# Reading a Minibinder's Interface with a Glutaredoxin

A proline sits in a short loop between two cysteines, near the end of a glutaredoxin from Eubacteriales. This protein is our target, and a 94-residue minibinder is modelled against that loop and the neighbouring strands. Every structure and outcome here is a computer prediction, untested by experiment.

Target sequence: MKKVIMYTTQTCPYCRSAKDFLKENKISYTEKNASADPQAQKEMASLNLRGVPSFLIGEEVVVGLDKEKILNLVDHRLVECPGCKAKLRLPNKKGKVKATCPKCGTDFNWEP

Starting binder: NSKEERKKFYDLLEKKLKKEYKKGKKEGLSFEEIVKRVRSMKEIIAAMKKMAKKVKVYLEDDKNDEEAKLEYAFDLIMFVAEQYLEELDKKLNQ

Predicted complex (target, then binder):
């Protein structure tokens, strides 16, 4: 499944809205703050990302909170296990997903 | 029984993850670097692959694709491990 990285800075006015959007849509992501992390700064430069928030989803870049593009690119959703409430990352593709919780062993179905 | 096997697996995994987190922090590694190291560790990968054979994650339309099912199961177990590392980082680093 595709990795989701959100790039931010210390003074990022739209980053709260981006975090809320990702949470609301059950999307797992890694935040990288370019003000605090020189490696994040280098990554943004190499990807030619000139603003925040920005995203790297798999190999695709998204500049700004382009909700439609982000939802189209992300191929997973966070789902709670009905047995133990563990957060699970499941594939978000057409059709029913059958899953066994790796923590508690509960078998369940999920349909996006 | 499989419930006891699962508990034993995660108890051992968490001990190993905590050890590797503390070691990496002593070495000056970032959280991302620690996660990368853990994802490449032969012992951890072998244990997760063994558990992945007991976990089902599949699309109904692809139920006969055994390779895809193993990949999804492995990704799911790895996600649980990464969440543990994230929680650990929040507690011990902040």

The binder's first helix meets target Pro102 and Lys103. Its strand pairs with the target backbone from Lys96 to Thr100, and its fourth helix lies across target Leu88 and Arg89. Each trial mutates the template, meaning the best design so far, and only an improvement replaces it.

## The first and fourth helices

Binder Tyr10 touches target Pro102, while Phe79 rests on target Leu78, Lys87, Leu88 and Arg89. Does the Tyr10→Trp/Phe79→Ala variant lose affinity? Yes, predicted affinity falls. The tryptophan adds target Lys103, but the alanine keeps only Arg89, suggesting that lost nonpolar packing outweighs any gain.

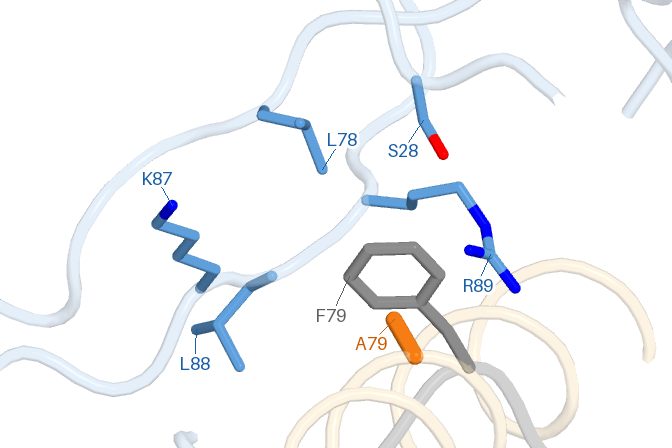
Phe79→Ala beside target Leu78, Leu88 and Arg89, with the old side chain gray, the new one orange and target residues blue. Only one of the repeated predictions is pictured each time, with dashes for its possible hydrogen bonds; the discussion ignores those that don't recur across predictions.

Binder Glu82, a turn along from Phe79, only grazes target Arg89. How does binding shift, if at all, with Phe79→Ile/Glu82→Ala? It shifts sharply downward in the prediction. No reliable pose emerges, so contacts cannot tell us why.

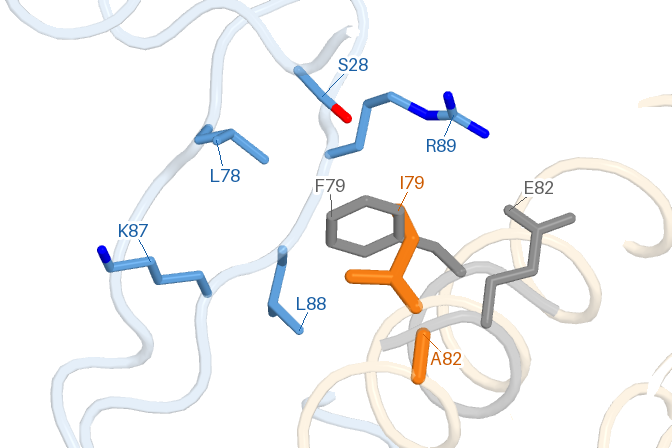
Phe79→Ile/Glu82→Ala near target Leu78, Leu88 and Arg89.

Binder Arg6 lies against target Lys103, and Ser40 has no lasting target contact. What does Arg6→Tyr/Ser40→Lys do to the strength of the complex? It strengthens the modelled complex, and both mutations enter the template. The tyrosine settles on target Thr100 and Gly105, while the lysine finds no steady partner. The ring's packing may help, though neither mutation is tested alone.

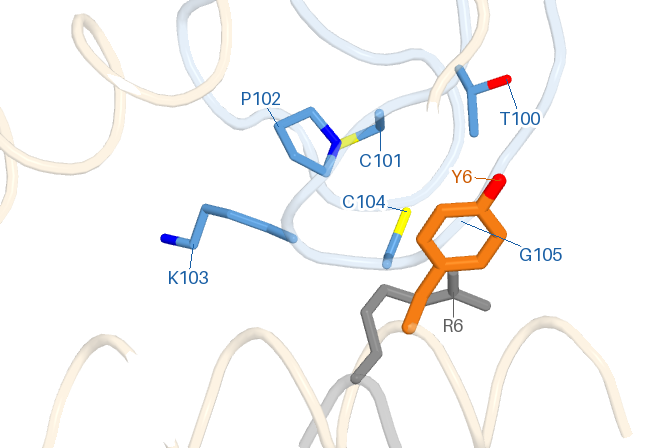
Arg6→Tyr beside target Thr100 through Gly105.

Binder Leu76 nestles among target Leu88, Leu90 and Pro102, next to the patch under Phe79. Is Leu76→Val/Phe79→Asp a poorer binder than the template? Yes, it is predicted to be far poorer. The valine retains only Pro102, and the aspartate forms a salt bridge with target Arg89. That charge pair apparently cannot repay the lost leucine contacts.

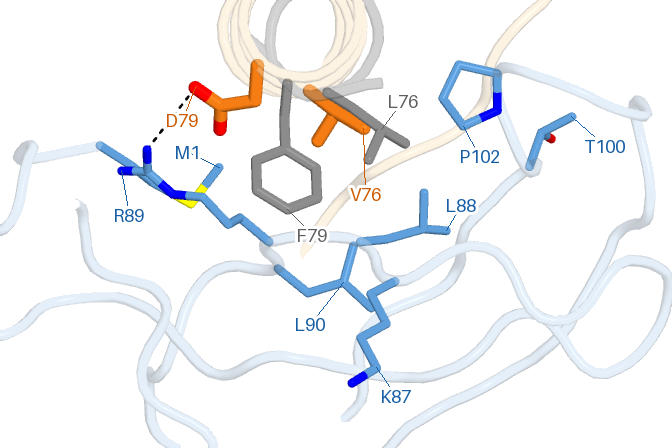
Leu76→Val/Phe79→Asp near target Leu88, Arg89, Leu90 and Pro102.

Binder Tyr72 touches target Pro91, and binder Asp75 pairs with target Arg89. Would Tyr72→Phe/Asp75→Phe be expected to raise or lower binding? Neither, most likely, so the template stays. The new rings reach more of the target, including Leu90, but the pose shifts and a backbone hydrogen bond to target Thr100 disappears. Gains and losses may cancel.

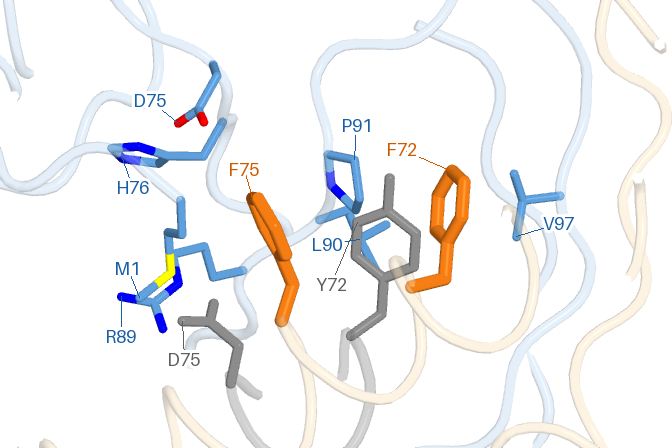
Tyr72→Phe/Asp75→Phe near target Met1, Arg89, Leu90 and Pro91.

## The strand and the fourth helix

Binder Val55 touches target Thr100 and Pro102, while Tyr58 lies along target Lys98. Does Val55→Phe/Tyr58→Ala cost affinity? Yes, the computed affinity drops. The phenylalanine loses Pro102, and the alanine keeps only its backbone hydrogen bond to Lys98. Either mutation could be responsible.

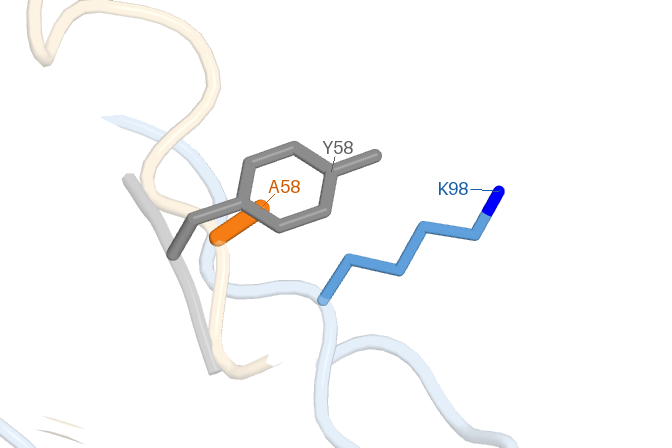
Tyr58→Ala beside target Lys98.

Binder Glu60 bonds to the backbone of target Lys96, and Leu76 sits against the target's leucines. Which way does binding move with Glu60→Trp/Leu76→Arg? Steeply downward, by prediction. There is no trustworthy pose to inspect, but placing a charge in a nonpolar patch is a plausible cause.

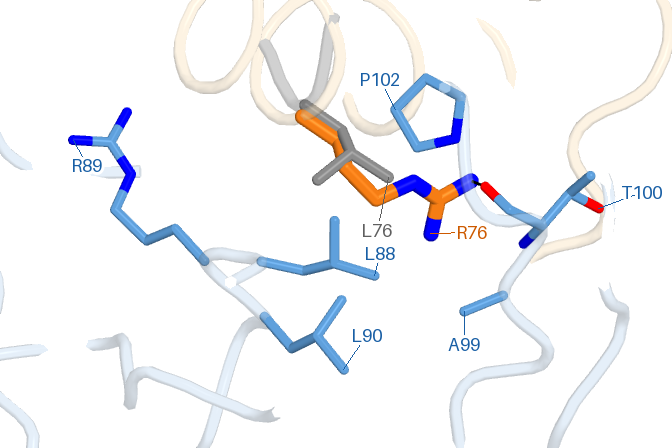
Leu76→Arg near target Leu88, Leu90 and Pro102.

Binder Tyr72 covers target Pro91, and Phe79 now spans target Ser28, Leu78, Leu88 and Arg89. What does Tyr72→Arg/Phe79→Gln do to the complex? It greatly weakens predicted binding. The arginine hardly reaches Pro91, and the glutamine holds only Arg89, hydrogen-bonding to its backbone. Polar chains seem poor substitutes for this pair of rings.

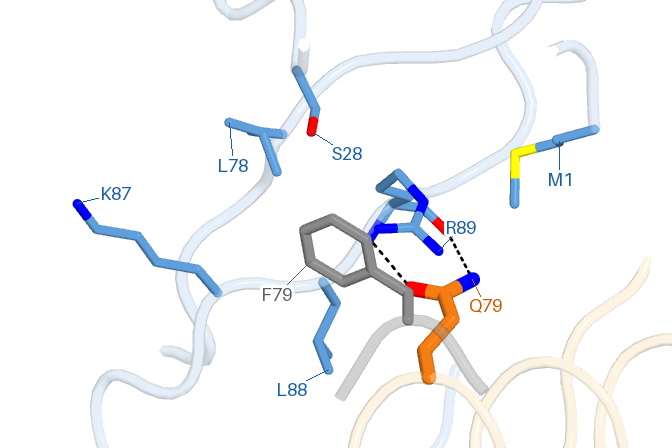
Phe79→Gln near target Leu78, Leu88 and Arg89.

Binder Val57 touches target Ala99, and Leu59 touches target Pro91. Is Val57→Leu/Leu59→Arg a poorer binder? Yes, it is computed to be poorer. Both contacts survive, with the leucine adding target Leu90 and Pro91 and the arginine adding target Lys94. Packing does not explain the decline, though like charges may repel at Lys94.

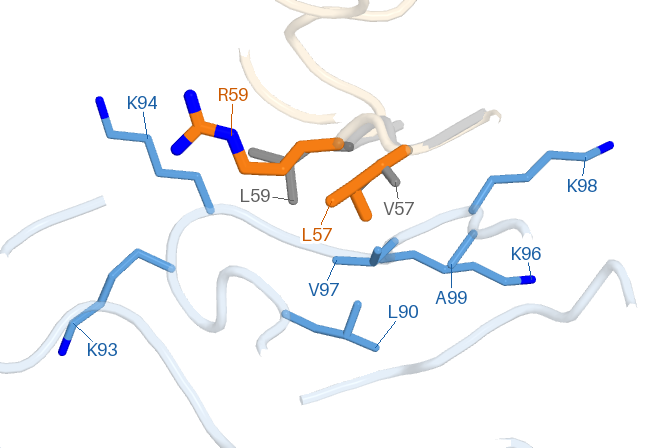
Val57→Leu/Leu59→Arg near target Leu90, Lys94 and Ala99.

Binder Leu76 and Phe79 share target Leu88. Should we expect Leu76→Tyr/Phe79→Asn to raise or lower binding? Lower it, most likely, and by a lot. The pose shifts, neither new residue holds Leu88, and binder Val55 leaves target Thr100 and Pro102. The tyrosine may be too bulky, or the asparagine too small and polar.

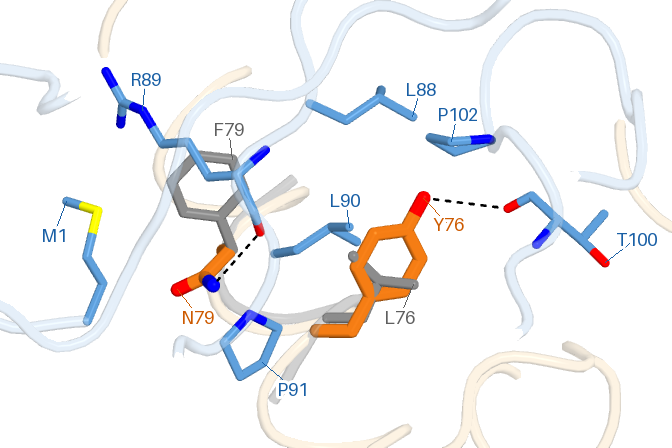
Leu76→Tyr/Phe79→Asn near target Leu88, Arg89 and Pro102, with the old binder laid onto the new pose.

Binder Lys7 brushes target Lys103, while Tyr58 leans on target Lys98. Does Lys7→Arg/Tyr58→Glu lose affinity? No, it gains predicted affinity and becomes the template. The arginine only skims the target, and the glutamate keeps the backbone bond without the ring's packing. A negative charge may suit this lysine-rich stretch, although it forms no salt bridge and the two effects are not separated.

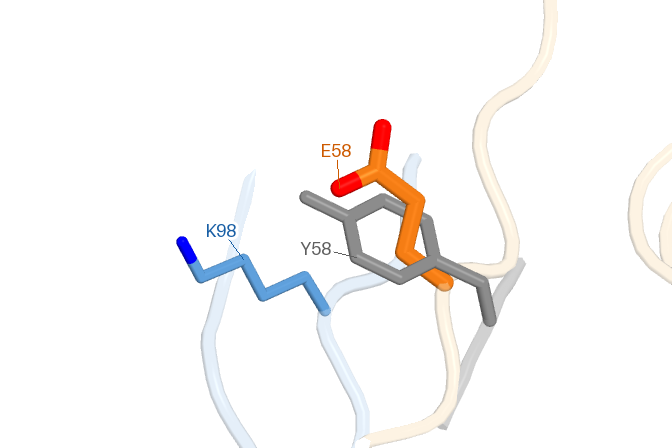
Tyr58→Glu beside target Lys98.

Binder Val55 sits on target Thr100 and Pro102, and Lys56 touches target Lys98 and bonds to Thr100. How does binding shift with Val55→Tyr/Lys56→Ile? Downward, in the model. The tyrosine adds a hydrogen bond to Pro102, but the isoleucine keeps only the backbone pairing with Thr100. The lysine's lost contacts may matter, or a ring may fit poorly at position 55.

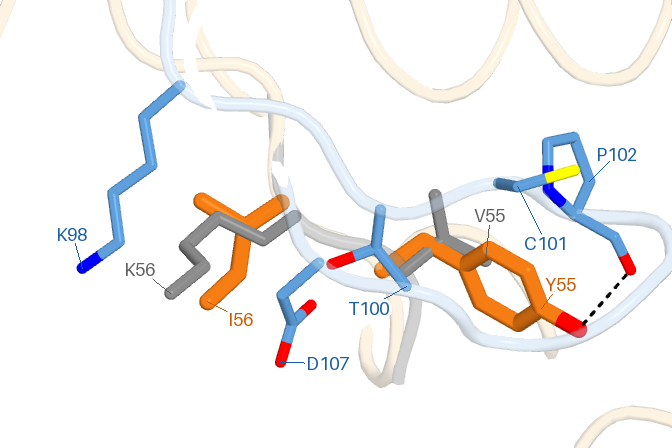
Val55→Tyr/Lys56→Ile near target Lys98, Thr100 and Pro102.

## The cysteine loop and its surroundings

Binder Tyr6 rests on target Thr100 and Gly105, and Leu76 on target Leu88, Leu90 and Pro102. What does Tyr6→Arg/Leu76→Thr do to the complex? It is predicted to weaken it. The arginine bonds to the backbone of target Cys104, while the threonine loses both leucines. That loss, seen with valine too, is the likelier cause.

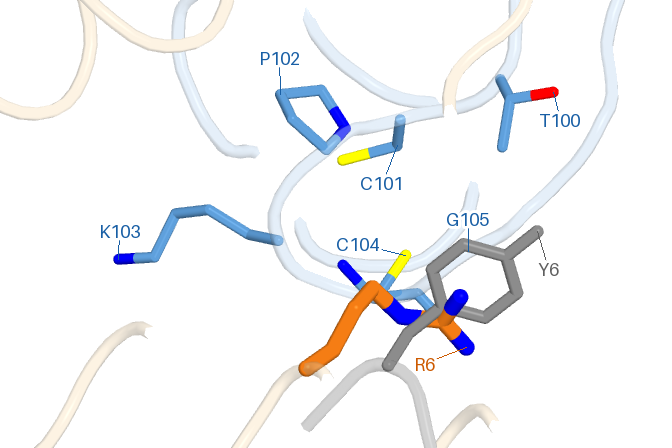
Tyr6→Arg beside target Thr100 through Gly105.

Binder Tyr10 now touches target Lys103, and Asp62 forms a salt bridge with target Lys94. Is Tyr10→Gln/Asp62→Trp a poorer binder? No, it is predicted to be about equivalent, and the template stands. The glutamine still reaches Lys103, while the tryptophan has no stable contact, suggesting that this salt bridge is dispensable.

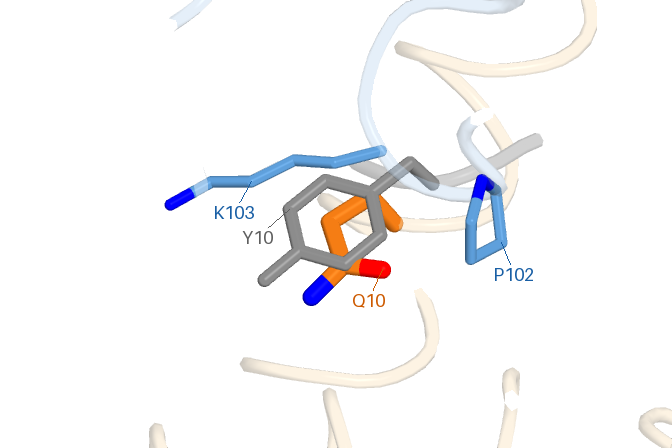
Tyr10→Gln beside target Pro102 and Lys103.

Binder Glu5 has no regular target partner, and Glu58 pairs with the backbone of target Lys98. Would Glu5→Gly/Glu58→Tyr raise or lower binding? It is expected to lower it. The ring regains Lys98, but binder Leu59 loses target Pro91 and Val97. This fits a preference for glutamate at 58, though glycine could also destabilize the first helix.

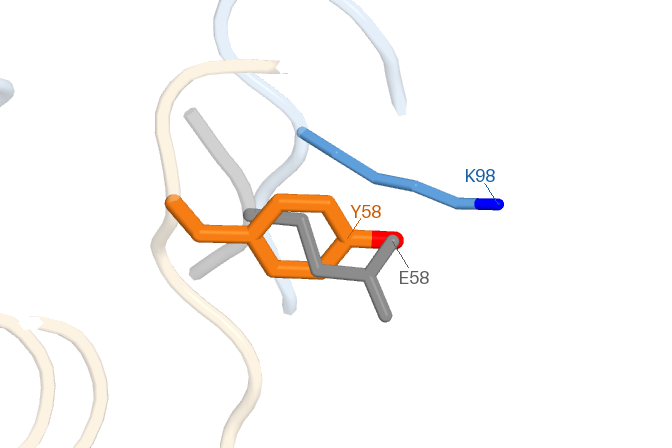
Glu58→Tyr beside target Lys98.

Binder Glu60 now bonds to target Lys94 and Lys96, while Phe79 covers target Leu78, Leu88 and Arg89. Does Glu60→His/Phe79→Glu lose affinity? Yes, the predicted loss is large. The histidine drops the Lys94 bond, and the new glutamate pairs with Arg89 but leaves the leucines. Again, a salt bridge seems unable to replace the ring.

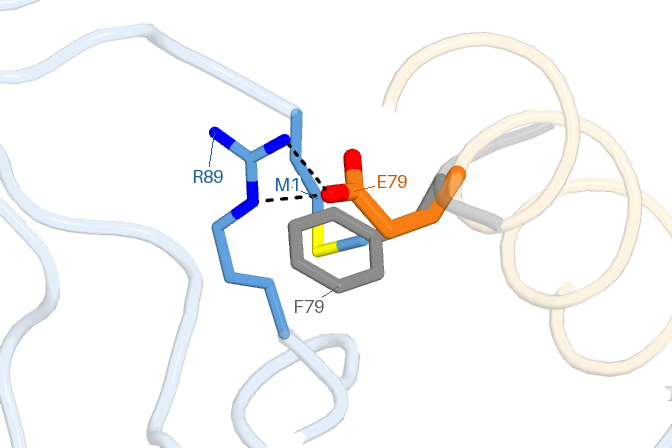
Phe79→Glu near target Met1 and Arg89, with the old binder laid onto the new pose.

Binder Tyr6 touches target Thr100 and Gly105, and Val57 lightly meets target Val97 through Ala99. Where does binding go with Tyr6→Asn/Val57→Glu? Predicted binding goes down. The asparagine bonds to target Pro102, but the glutamate makes no lasting contact, the pose shifts, and binder Lys56 loses its bonds to Thr100. A charge at 57 may disturb the strand pairing.

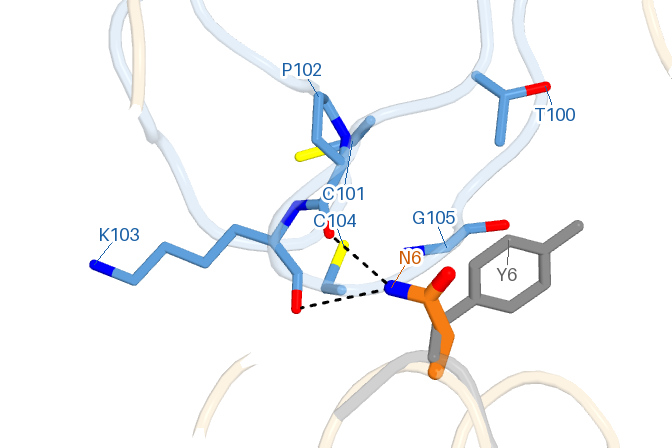
Tyr6→Asn beside target Thr100 through Gly105.

Binder Tyr6 and Tyr10 together touch target Thr100, Lys103 and Gly105. What does Tyr6→Arg/Tyr10→Trp do to the strength of the complex? It strengthens it in the prediction, giving a new template. The arginine runs along target Pro102 through Gly105 and bonds to the Cys104 backbone. The tryptophan covers Pro102 and Lys103 and bonds to the Pro102 backbone, so the pair appears to clasp the loop. Each appeared earlier in a losing variant, probably dragged down by its partner at 76 or 79.

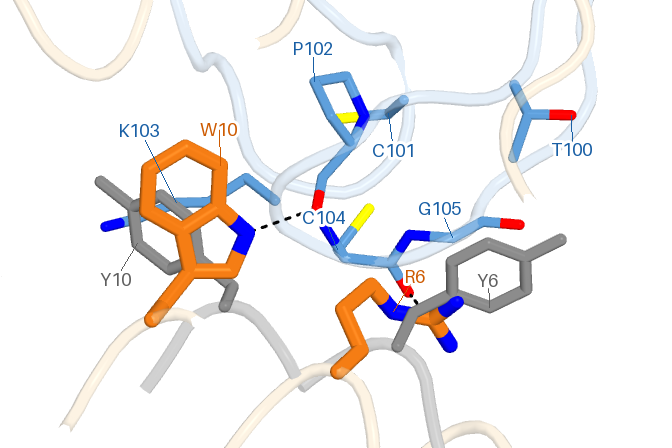
Tyr6→Arg/Tyr10→Trp beside target Pro102, Lys103 and Cys104.

The side chains of binder Arg6 and Glu60 bond to the target backbone at Cys104 and Lys96, respectively. Is Arg6→Tyr/Glu60→Ala a poorer binder? No, it is modelled as roughly equivalent, so the template is kept. Both bonds vanish, as does binder Asp75's salt bridge to target Arg89. Loop packing and backbone pairing persist, which may be enough.

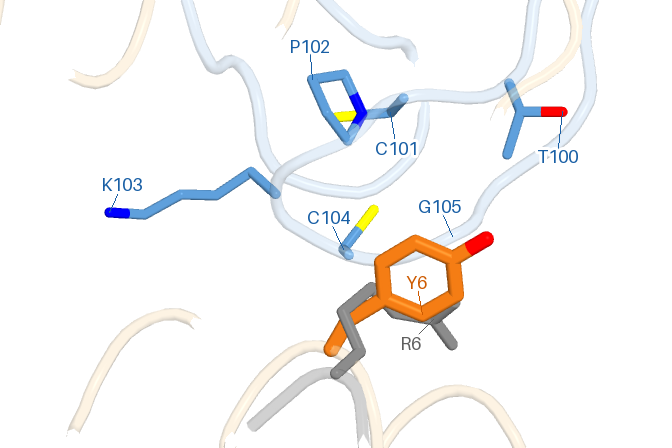
Arg6→Tyr near target Pro102 through Gly105.

## The whole interface

The best design is the template produced by Tyr6→Arg/Tyr10→Trp, and it is predicted to bind far better than the start. With Arg6 restored, its net mutations are Lys7→Arg/Tyr10→Trp/Ser40→Lys/Tyr58→Glu.

Final binder: NSKEERRKFWDLLEKKLKKEYKKGKKEGLSFEEIVKRVRKMKEIIAAMKKMAKKVKVELEDDKNDEEAKLEYAFDLIMFVAEQYLEELDKKLNQ

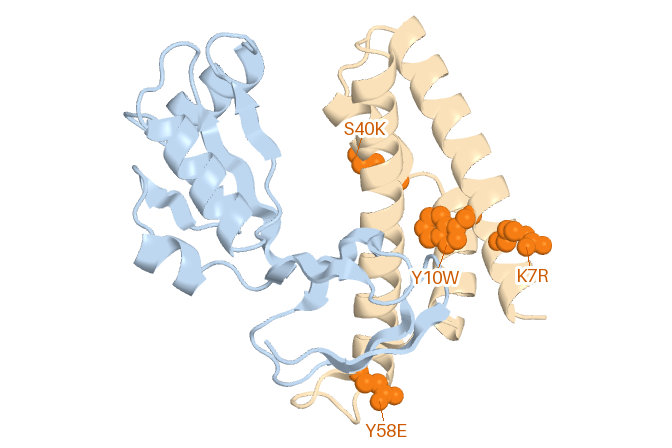
The final complex, with the target pale blue, the binder pale orange and side chains that differ from the start as orange spheres.

What, then, does this target want? The predictions favor leucine at binder position 76 and phenylalanine at 79, together covering target Leu78, Leu88, Leu90 and Pro102. Every variant that alters either fares worse, although each carries two mutations.

At the cysteine loop, they favor binder Trp10 with arginine or tyrosine at 6. Along the strand, they favor intact backbone pairing, modest nonpolar side chains at binder positions 55, 57 and 59, and probably glutamate at 58. Side chains at 60 and 62 seem more forgiving.

The choices to avoid, on these predictions, are rings at binder position 55, charges at 57 or 59, and above all smaller or polar residues at 76 and 79, even when they offer a new hydrogen bond or salt bridge.